# Side chains at the interface between a nanobody and ZapA

Target, cell division protein ZapA from Eikenella: MDSIDIFIDSYLDISFRAMTREGITDDDCDNLINSLSVVKGEYQDKDCIPKKLVNVFIDMLLYLWHCLEQQENIYNNIEQANKLKYLVNQLQYIASSMTAS

Starting binder, a nanobody (VHH) of 118 residues: QVQLVESGGGLVRPGGSLRLSCAASGSTETASVMGWYRQAPGKQRELVARITYYGVTHYADSVKGRFTISRDNAKNAVYLQMNSLKPEDTAVYYCNALFNDTELILYWGQGTQVTVSS

The predicted pose of the binder on its target:
């Protein structure tokens, strides 16, 4: 299981927890963010990004933002909405830094 | 269309064991995350256990050490081995699964009754 597989597995687990309203913790967010940082470090000096990571990047921020909107506007769970907002911002920063260079 | 079919529920005495099974059909994709939830009368549905595609597990505190979740990715199936059952484990148990095809979709089974009583 490579670093991209670890990241994708963690991302899908977080998405599952958001959709089932189990809730996510600060540690969950940090672990996902760190897993993408590891991938960034491995690809920092490469000319390419694997298709499976690109496929996730296409929809990831949209899905997580949708989850955020549900927590805030449908479920009135501001704590969870704020955690998702932080998560989305950090993942966007890392993904943008990987794809800009 | 994905369909989840649970089996293995029943009536058992305290201290006994049951094994729940759930298989997904109607998809060529393997489920990403699969889980077991339960709902007792008058209570909200709660997580029992979940397992990711690569086998990372999480358990509710009330079942740790007694229940074991596992999966068979080739069969698109998830299992729950329940040991040392207690009356408070009595509930309808639901399997669920997250699929990532053209979009993320969470499917639920119809549930299977587990009753633990003397």
């Amino acid at each position: 299981m490579d670093s991209i597989d670890i990241f994708i597995d963690s991302y899908l687990d977080i998405s599952f927890r958001a959709m089932t309203r189990e809730g996510i913790t600060d540690d969950d967010c940090d672990n996902l963010i760190n897993s993408l940082s590891v991938v960034k470090g491995e690809y920092q000096d490469k000319d390419c990004i694997p298709k499976k990571l690109v496929n996730v990047f296409i929809d990831m921020l949209l899905y997580l933002w949708h989850c955020l909107e549900q927590q805030e506007n449908i479920y009135n769970n501001i704590e969870q909405a704020n955690k998702l907002k932080y998560l989305v911002n950090q993942l966007q920063y890392i993904a943008s830094s990987m794809t800009a260079s | 269309q994905v369909q989840l079919v649970e089996s293995g529920g029943g009536l058992v005495r305290p201290g006994g064991s049951l094994r729940l099974s759930c298989a997904a059909s109607g998809s060529t994709e393997t489920a990403s995350v699969m889980g077991w939830y339960r709902q007792a009368p008058g209570k909200q549905r709660e997580l029992v256990a979940r397992i990711t595609y690569y086998g990372v597990t999480h358990y509710a505190d009330s079942v740790k050490g007694r229940f074991t979740i596992s999966r068979d990715n080739a069969k698109n199936a998830v299992y729950l081995q329940m040991n040392s059952l207690k009356p408070e484990d009595t509930a309808v148990y639901y399997c669920n699964a997250l699929f990532n095809d053209t979009e993320l979709i969470l499917y639920w089974g119809q549930g299977t009754q587990v009753t633990v009583s003397s």

The site on ZapA was mostly helical. It included the hydrophobic residues L12, F16 and M19, the acidic residues D5, D9, D13 and E22, and a further helical stretch bearing D59 and Y63. The nanobody met it with all three CDR loops and part of its framework. Numbering is sequential along each chain and follows no antibody scheme.

Every structure and binding outcome here was computed, and none was measured. Each step made one substitution in the parent sequence, meaning the best design up to that point, and was compared with it.

## 1. S32R

The binder's S32, in CDR1, rested against the target's L12. When the S32R variant was set against the parent sequence, its predicted binding was far worse. No reliable bound arrangement emerged. A long, charged arginine probably could not fit where a serine had lain close to a hydrophobic side chain.

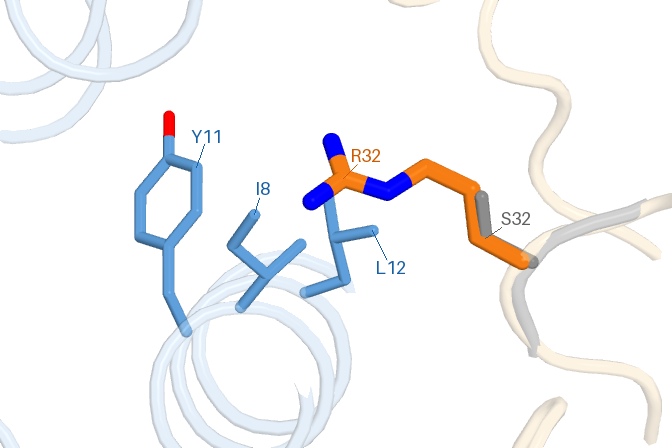
S32R overlaid on the parent's pose near target I8, Y11 and L12, with the old side chain gray, the new one orange and target residues blue. Only one of the repeated predictions is pictured each time, with dashes for its possible hydrogen bonds; the discussion ignores those that don't recur across predictions.

## 2. Y54N

In CDR2, Y54 lay against the target's M1, D5 and D9, with hydrogen bonds to D5 and, through the backbone, to D9. The predicted effect of Y54N on affinity was severely detrimental. The complex could not be modelled with confidence. Asparagine can form hydrogen bonds, but it likely offered too little nonpolar surface to replace the ring.

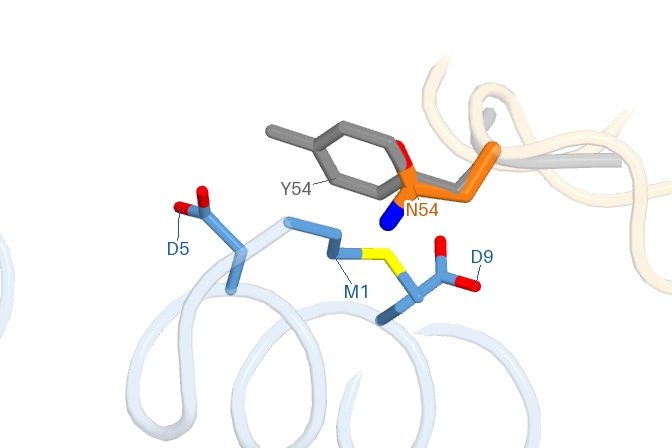
Y54N overlaid on the parent's pose, with target M1, D5 and D9.

## 3. Y54L

Leucine was next to replace the tyrosine that covered the target's M1, D5 and D9. The sequence containing Y54L was predicted to bind more tightly, and it became the parent sequence.

L54 touched the same residues and kept the backbone hydrogen bond to D9, while giving up the bond to D5. Together with the asparagine result, this suggested that nonpolar packing mattered more here than a polar group.

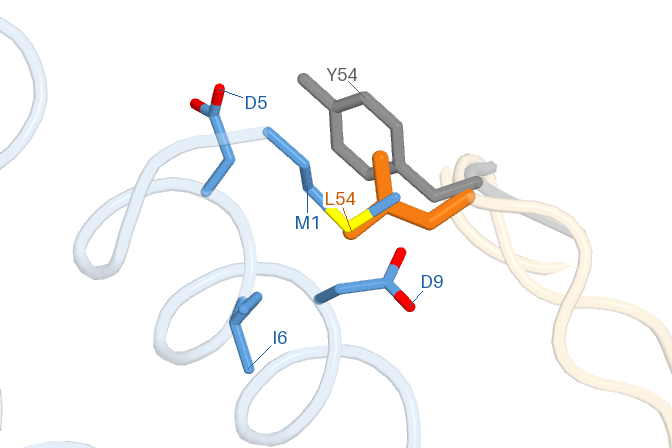
Y54L among target M1, D5, I6 and D9.

## 4. N100Y

N100, in CDR3, touched the target's L12. Were the binder to take on N100Y, the expected result would be an improvement in binding. This substitution was carried forward alongside Y54L.

Y100 stayed on L12 and also reached the target's D59, packing against it and forming a hydrogen bond. Nearby, the binder's L104 gained a backbone hydrogen bond to target Y63. The larger side chain may have helped settle CDR3 across the site, though no single contact could be credited.

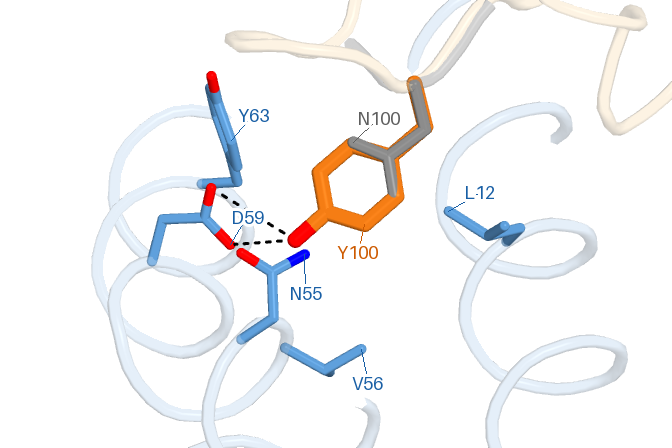
N100Y with target L12, N55, V56, D59 and Y63.

## 5. L98S

In the new parent sequence, L98 of CDR3 sat on the target's L12, F16 and M19. The L98S substitution was predicted to compromise affinity severely.

Serine only grazed F16. The binder's Y37 also lost its packing and hydrogen bond with target T20, and Y100 lost its bond to D59. Removing the leucine probably left a hydrophobic patch uncovered and loosened the interface on either side.

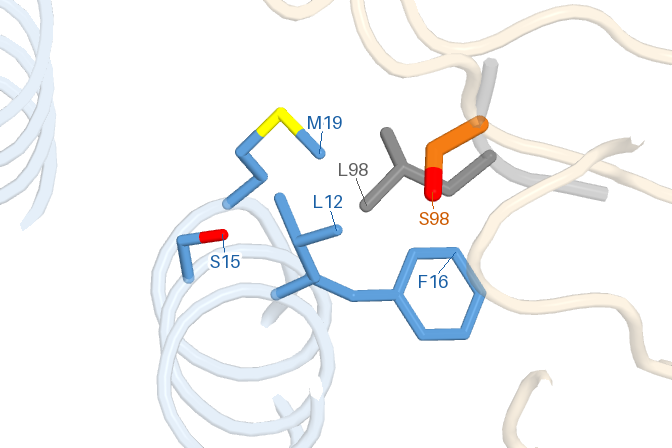
L98S facing target L12, S15, F16 and M19.

## 6. R50Q

R50, in CDR2, formed salt bridges with the target's D13 and E22 and lay against D13, F16 and the like-charged R17. Compared with the parent sequence, the R50Q variant was judged far worse in predicted binding.

It yielded no dependable model of the complex. Glutamine is shorter and neutral, so it cannot form salt bridges. Their loss presumably outweighed any relief from repulsion by R17.

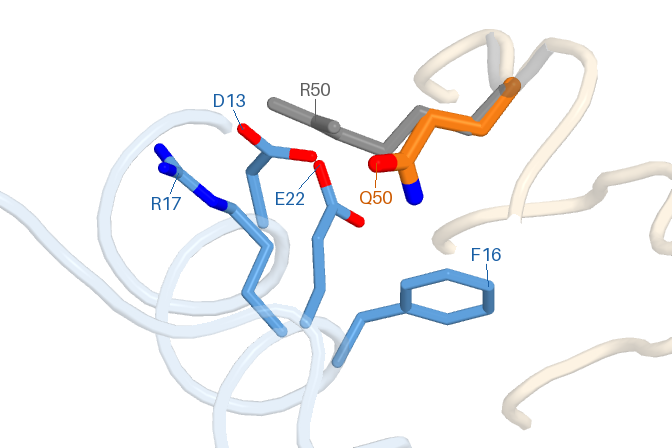
R50Q overlaid on the parent's pose, with target D13, F16, R17 and E22.

## 7. V33L

V33, in CDR1, nestled against the target's L12, D13 and F16. The computed effect of V33L on affinity was strongly detrimental.

Leucine touched the same residues, but the binder's R50 no longer packed against D13, and L104 lost its backbone bond to Y63. Even one extra carbon, with a different branch point, may have been enough to disturb a close fit.

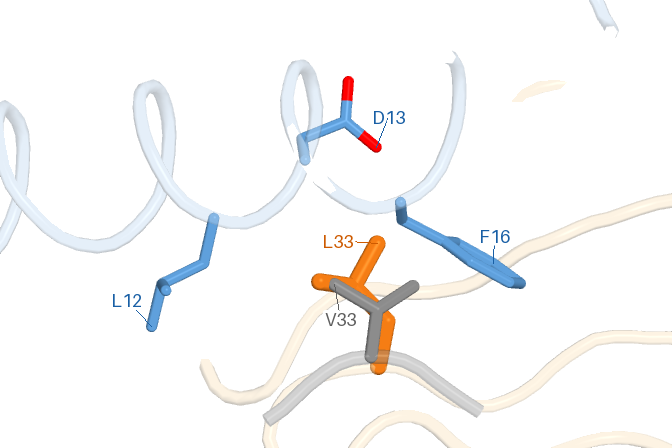
V33L against target L12, D13 and F16.

## 8. L98Q

Glutamine was tried in place of the CDR3 leucine that covered the target's L12, F16 and M19. The sequence containing L98Q was predicted to bind far more loosely.

Its placement on ZapA was uncertain. Glutamine is much closer to leucine in size than serine is, so the two results together suggested that this position needed hydrophobic character as well as bulk.

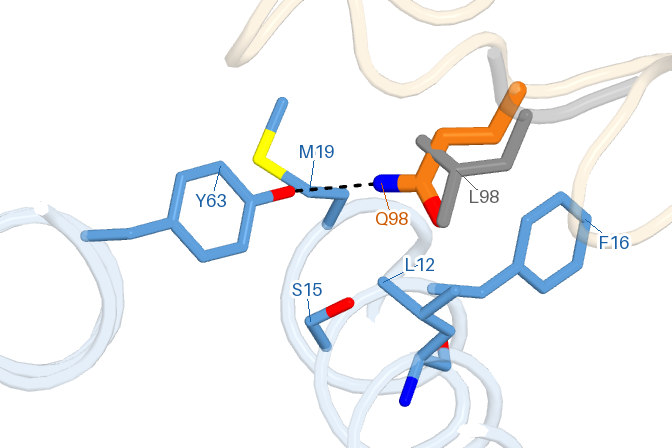
L98Q with target L12, S15, F16, M19 and Y63.

## 9. Y100H

The binder's Y100 spanned the target's L12 and D59, hydrogen bonding to the latter. With Y100H, essentially no change in binding would be expected, and the parent sequence kept its tyrosine.

Histidine retained L12 but lost D59, and the binder's R50 stopped packing against D13. Meanwhile, binder D101 gained a backbone hydrogen bond to target N55, and L104 reached M19. These gains may have offset the losses, or the D59 bond may have contributed little.

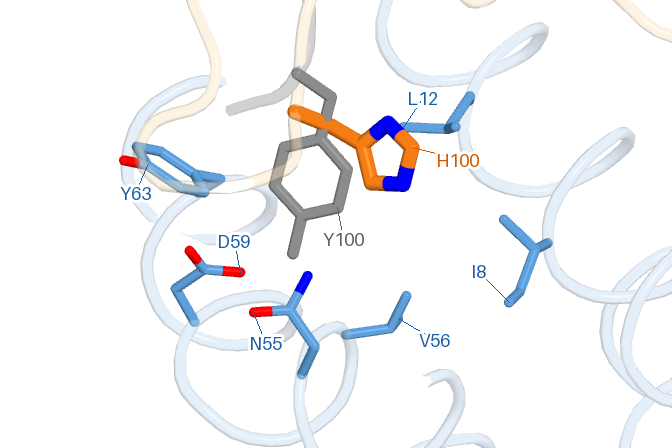
Y100H with target I8, L12, N55, V56, D59 and Y63.

## 10. V33H

Histidine was placed where the binder's valine met the target's L12, D13 and F16. The V33H substitution was predicted to weaken affinity.

H33 kept those contacts, reached D9, and hydrogen bonded to the backbone of D9 and D13. Binder Y100 and D101 also gained contacts, with target I8 and N55 respectively. However, the binder's S32 came away from L12, and R50 and T52 lost their packing on D13. The ring seemed to make its new contacts by displacing its neighbours.

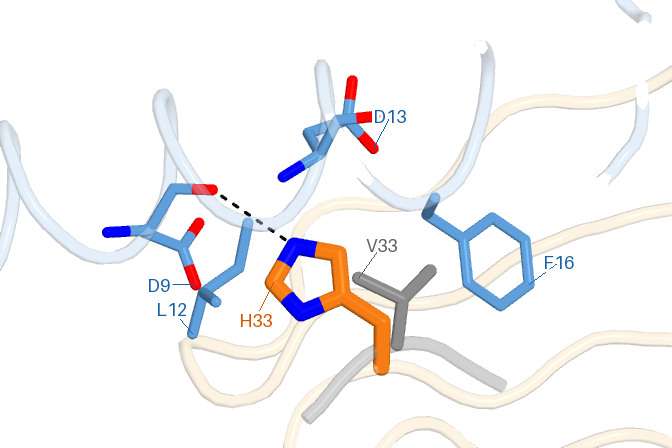
V33H beside target D9, L12, D13 and F16.

## 11. V33Y

Tyrosine then replaced the same valine, facing the target's L12, D13 and F16. Against the parent sequence, predicted binding of the V33Y variant was rated far worse.

No convincing bound pose was found. Aliphatic, polar and aromatic replacements had all fared badly here, and all were larger than valine, which pointed to limited space.

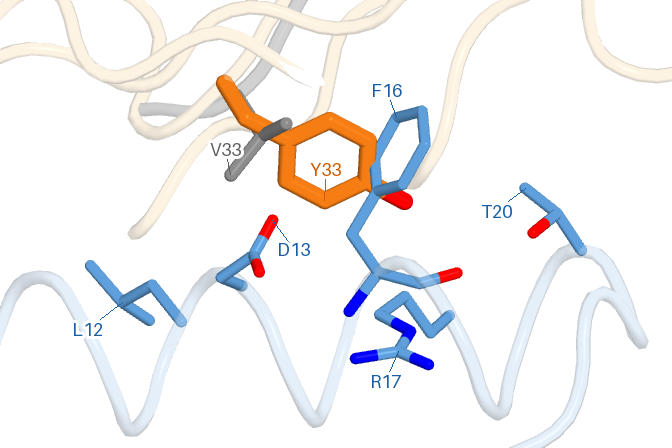
V33Y overlaid on the parent's pose, with target L12, D13, F16, R17 and T20.

## 12. Y100K

Lysine was substituted for the CDR3 tyrosine that contacted the target's L12 and D59. Y100K was expected to have no appreciable effect on affinity, and it was not adopted.

K100 lay against L12 but formed no salt bridge with D59, and binder R50 lost its packing on D13. Since both histidine and lysine matched tyrosine, the D59 bond looked dispensable. All three are larger than the original asparagine and may simply have covered L12 better.

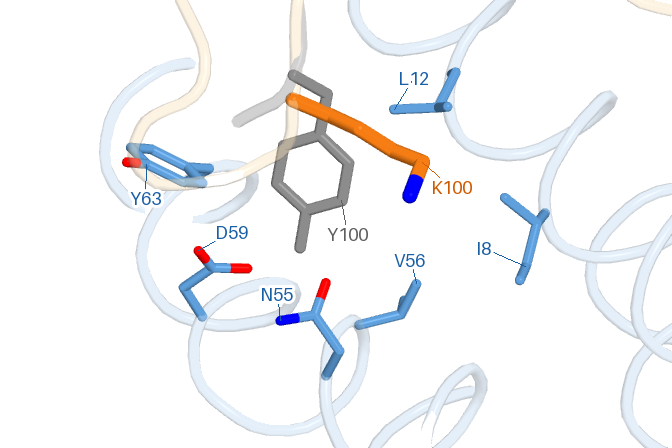
Y100K with target I8, L12, N55, V56, D59 and Y63.

## 13. T102K

T102, in CDR3, made only glancing contact with the target's D59 and Y63. The sequence containing T102K was predicted to bind about as tightly as the parent sequence, which was retained.

Lysine merely brushed D59. The position probably lay too far toward the solvent for an added charge to matter.

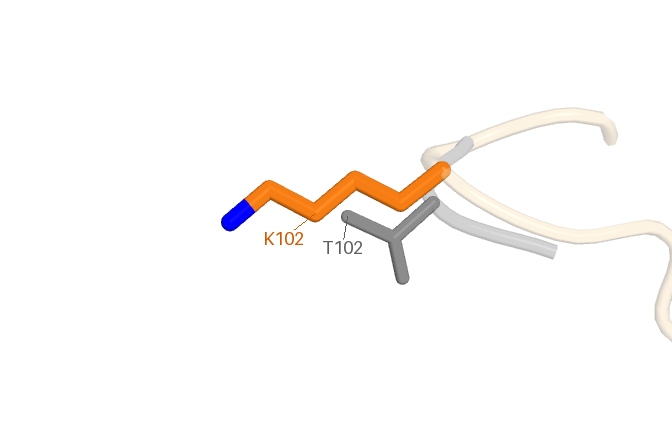
T102K, with no target residue near enough to be drawn.

## 14. S32L

Leucine was tried in place of the CDR1 serine next to the target's L12. Were the binder to carry S32L, a large loss of binding would be expected.

L32 did touch L12, as now did binder L104, but Y100 lost its packing on both L12 and D59, and V33 lost D13. A hydrophobic replacement had thus fared badly just as a charged one had, suggesting that bulk here crowded the neighbouring residues.

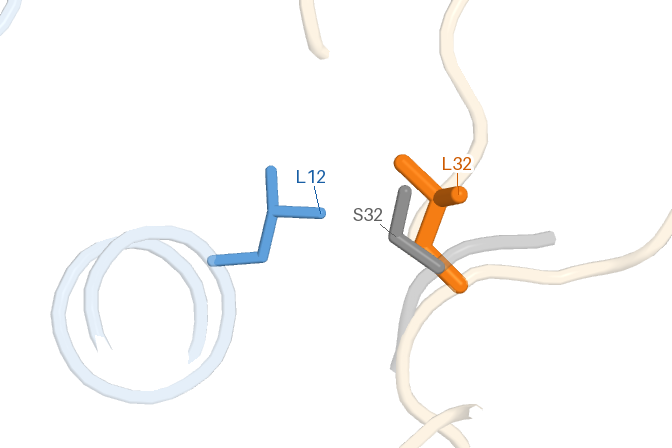
S32L next to target L12.

## 15. N96M

N96, at the base of CDR3, lay against the target's F16. The N96M substitution was predicted to reduce affinity.

Methionine still touched F16 but found no new partner. The binder's V33 and R50 lost their packing on target D13, and framework residue L47 lost E22. Although methionine suits an aromatic neighbour chemically, its length may have pushed the surfaces apart.

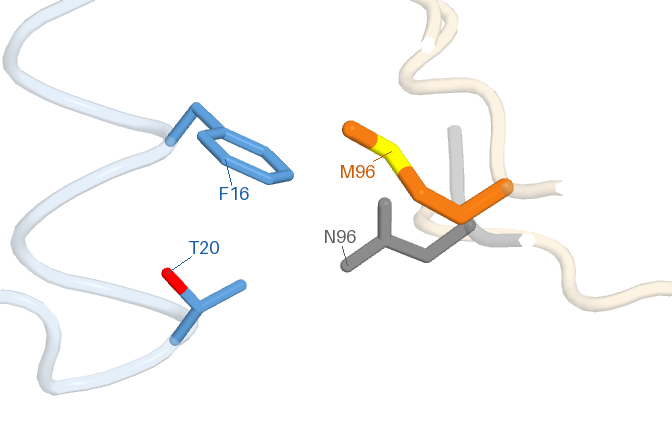
N96M near target F16 and T20.

## 16. L104Y

L104, in CDR3, leaned on the target's Y63 and made a backbone hydrogen bond with it. The L104Y variant was judged worse than the parent sequence in predicted binding.

Tyrosine packed against target Y11, S15, D59 and Y63 and hydrogen bonded to Y11 and D59. The backbone bond to Y63 disappeared, as did the contact of binder V33 with D13. The contacts did not clearly explain the decline, although burying polar groups can cost more than new hydrogen bonds repay.

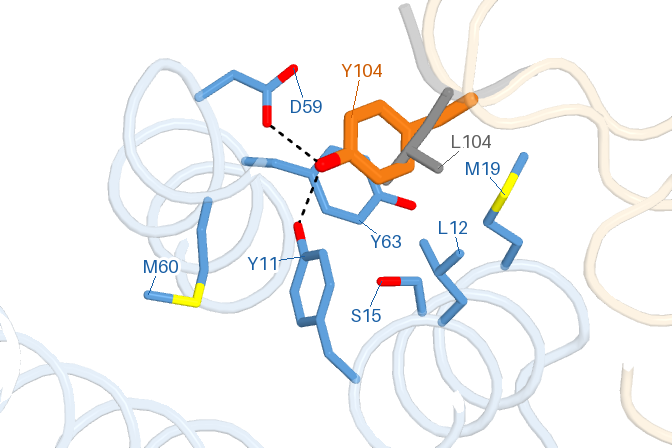
L104Y among target Y11, L12, S15, M19, D59 and Y63.

## The final design and what ZapA wants from a binder

The best design overall carried Y54L and N100Y. It was predicted to bind far better than the starting nanobody, and its interface was modelled with confidence.

Final sequence: QVQLVESGGGLVRPGGSLRLSCAASGSTETASVMGWYRQAPGKQRELVARITYLGVTHYADSVKGRFTISRDNAKNAVYLQMNSLKPEDTAVYYCNALFYDTELILYWGQGTQVTVSS

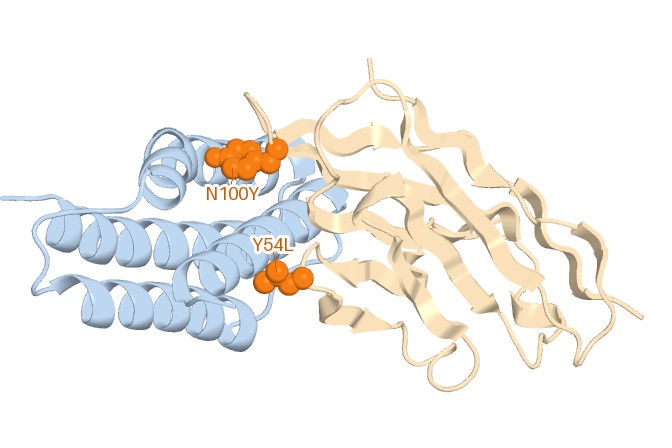
The final complex, with ZapA pale blue, the nanobody pale orange, and the side chains changed by Y54L and N100Y as orange spheres.

The predictions favored a hydrophobic side chain at binder position 98, covering the target's L12, F16 and M19, and an arginine at 50, pairing with the target's D13 and E22. Binder Y37 and L106 also covered F16 and T20, and T52 and Y53 hydrogen bonded to D9, but these positions were never varied.

Toward the edges, the predictions favored leucine at binder position 54, against target M1, D5 and D9, and something larger than asparagine at 100, over target L12. Tyrosine, histidine and lysine served about equally there, and position 102 was indifferent to the one change tried.

The changes to avoid, according to these predictions, were extra bulk at binder S32, V33, N96 or L104, a small polar residue at 54, a polar residue at 98, and loss of the charge at 50. Additional contacts did not by themselves improve predicted binding, which appeared to depend on preserving the close fit around the target's L12, D13 and F16.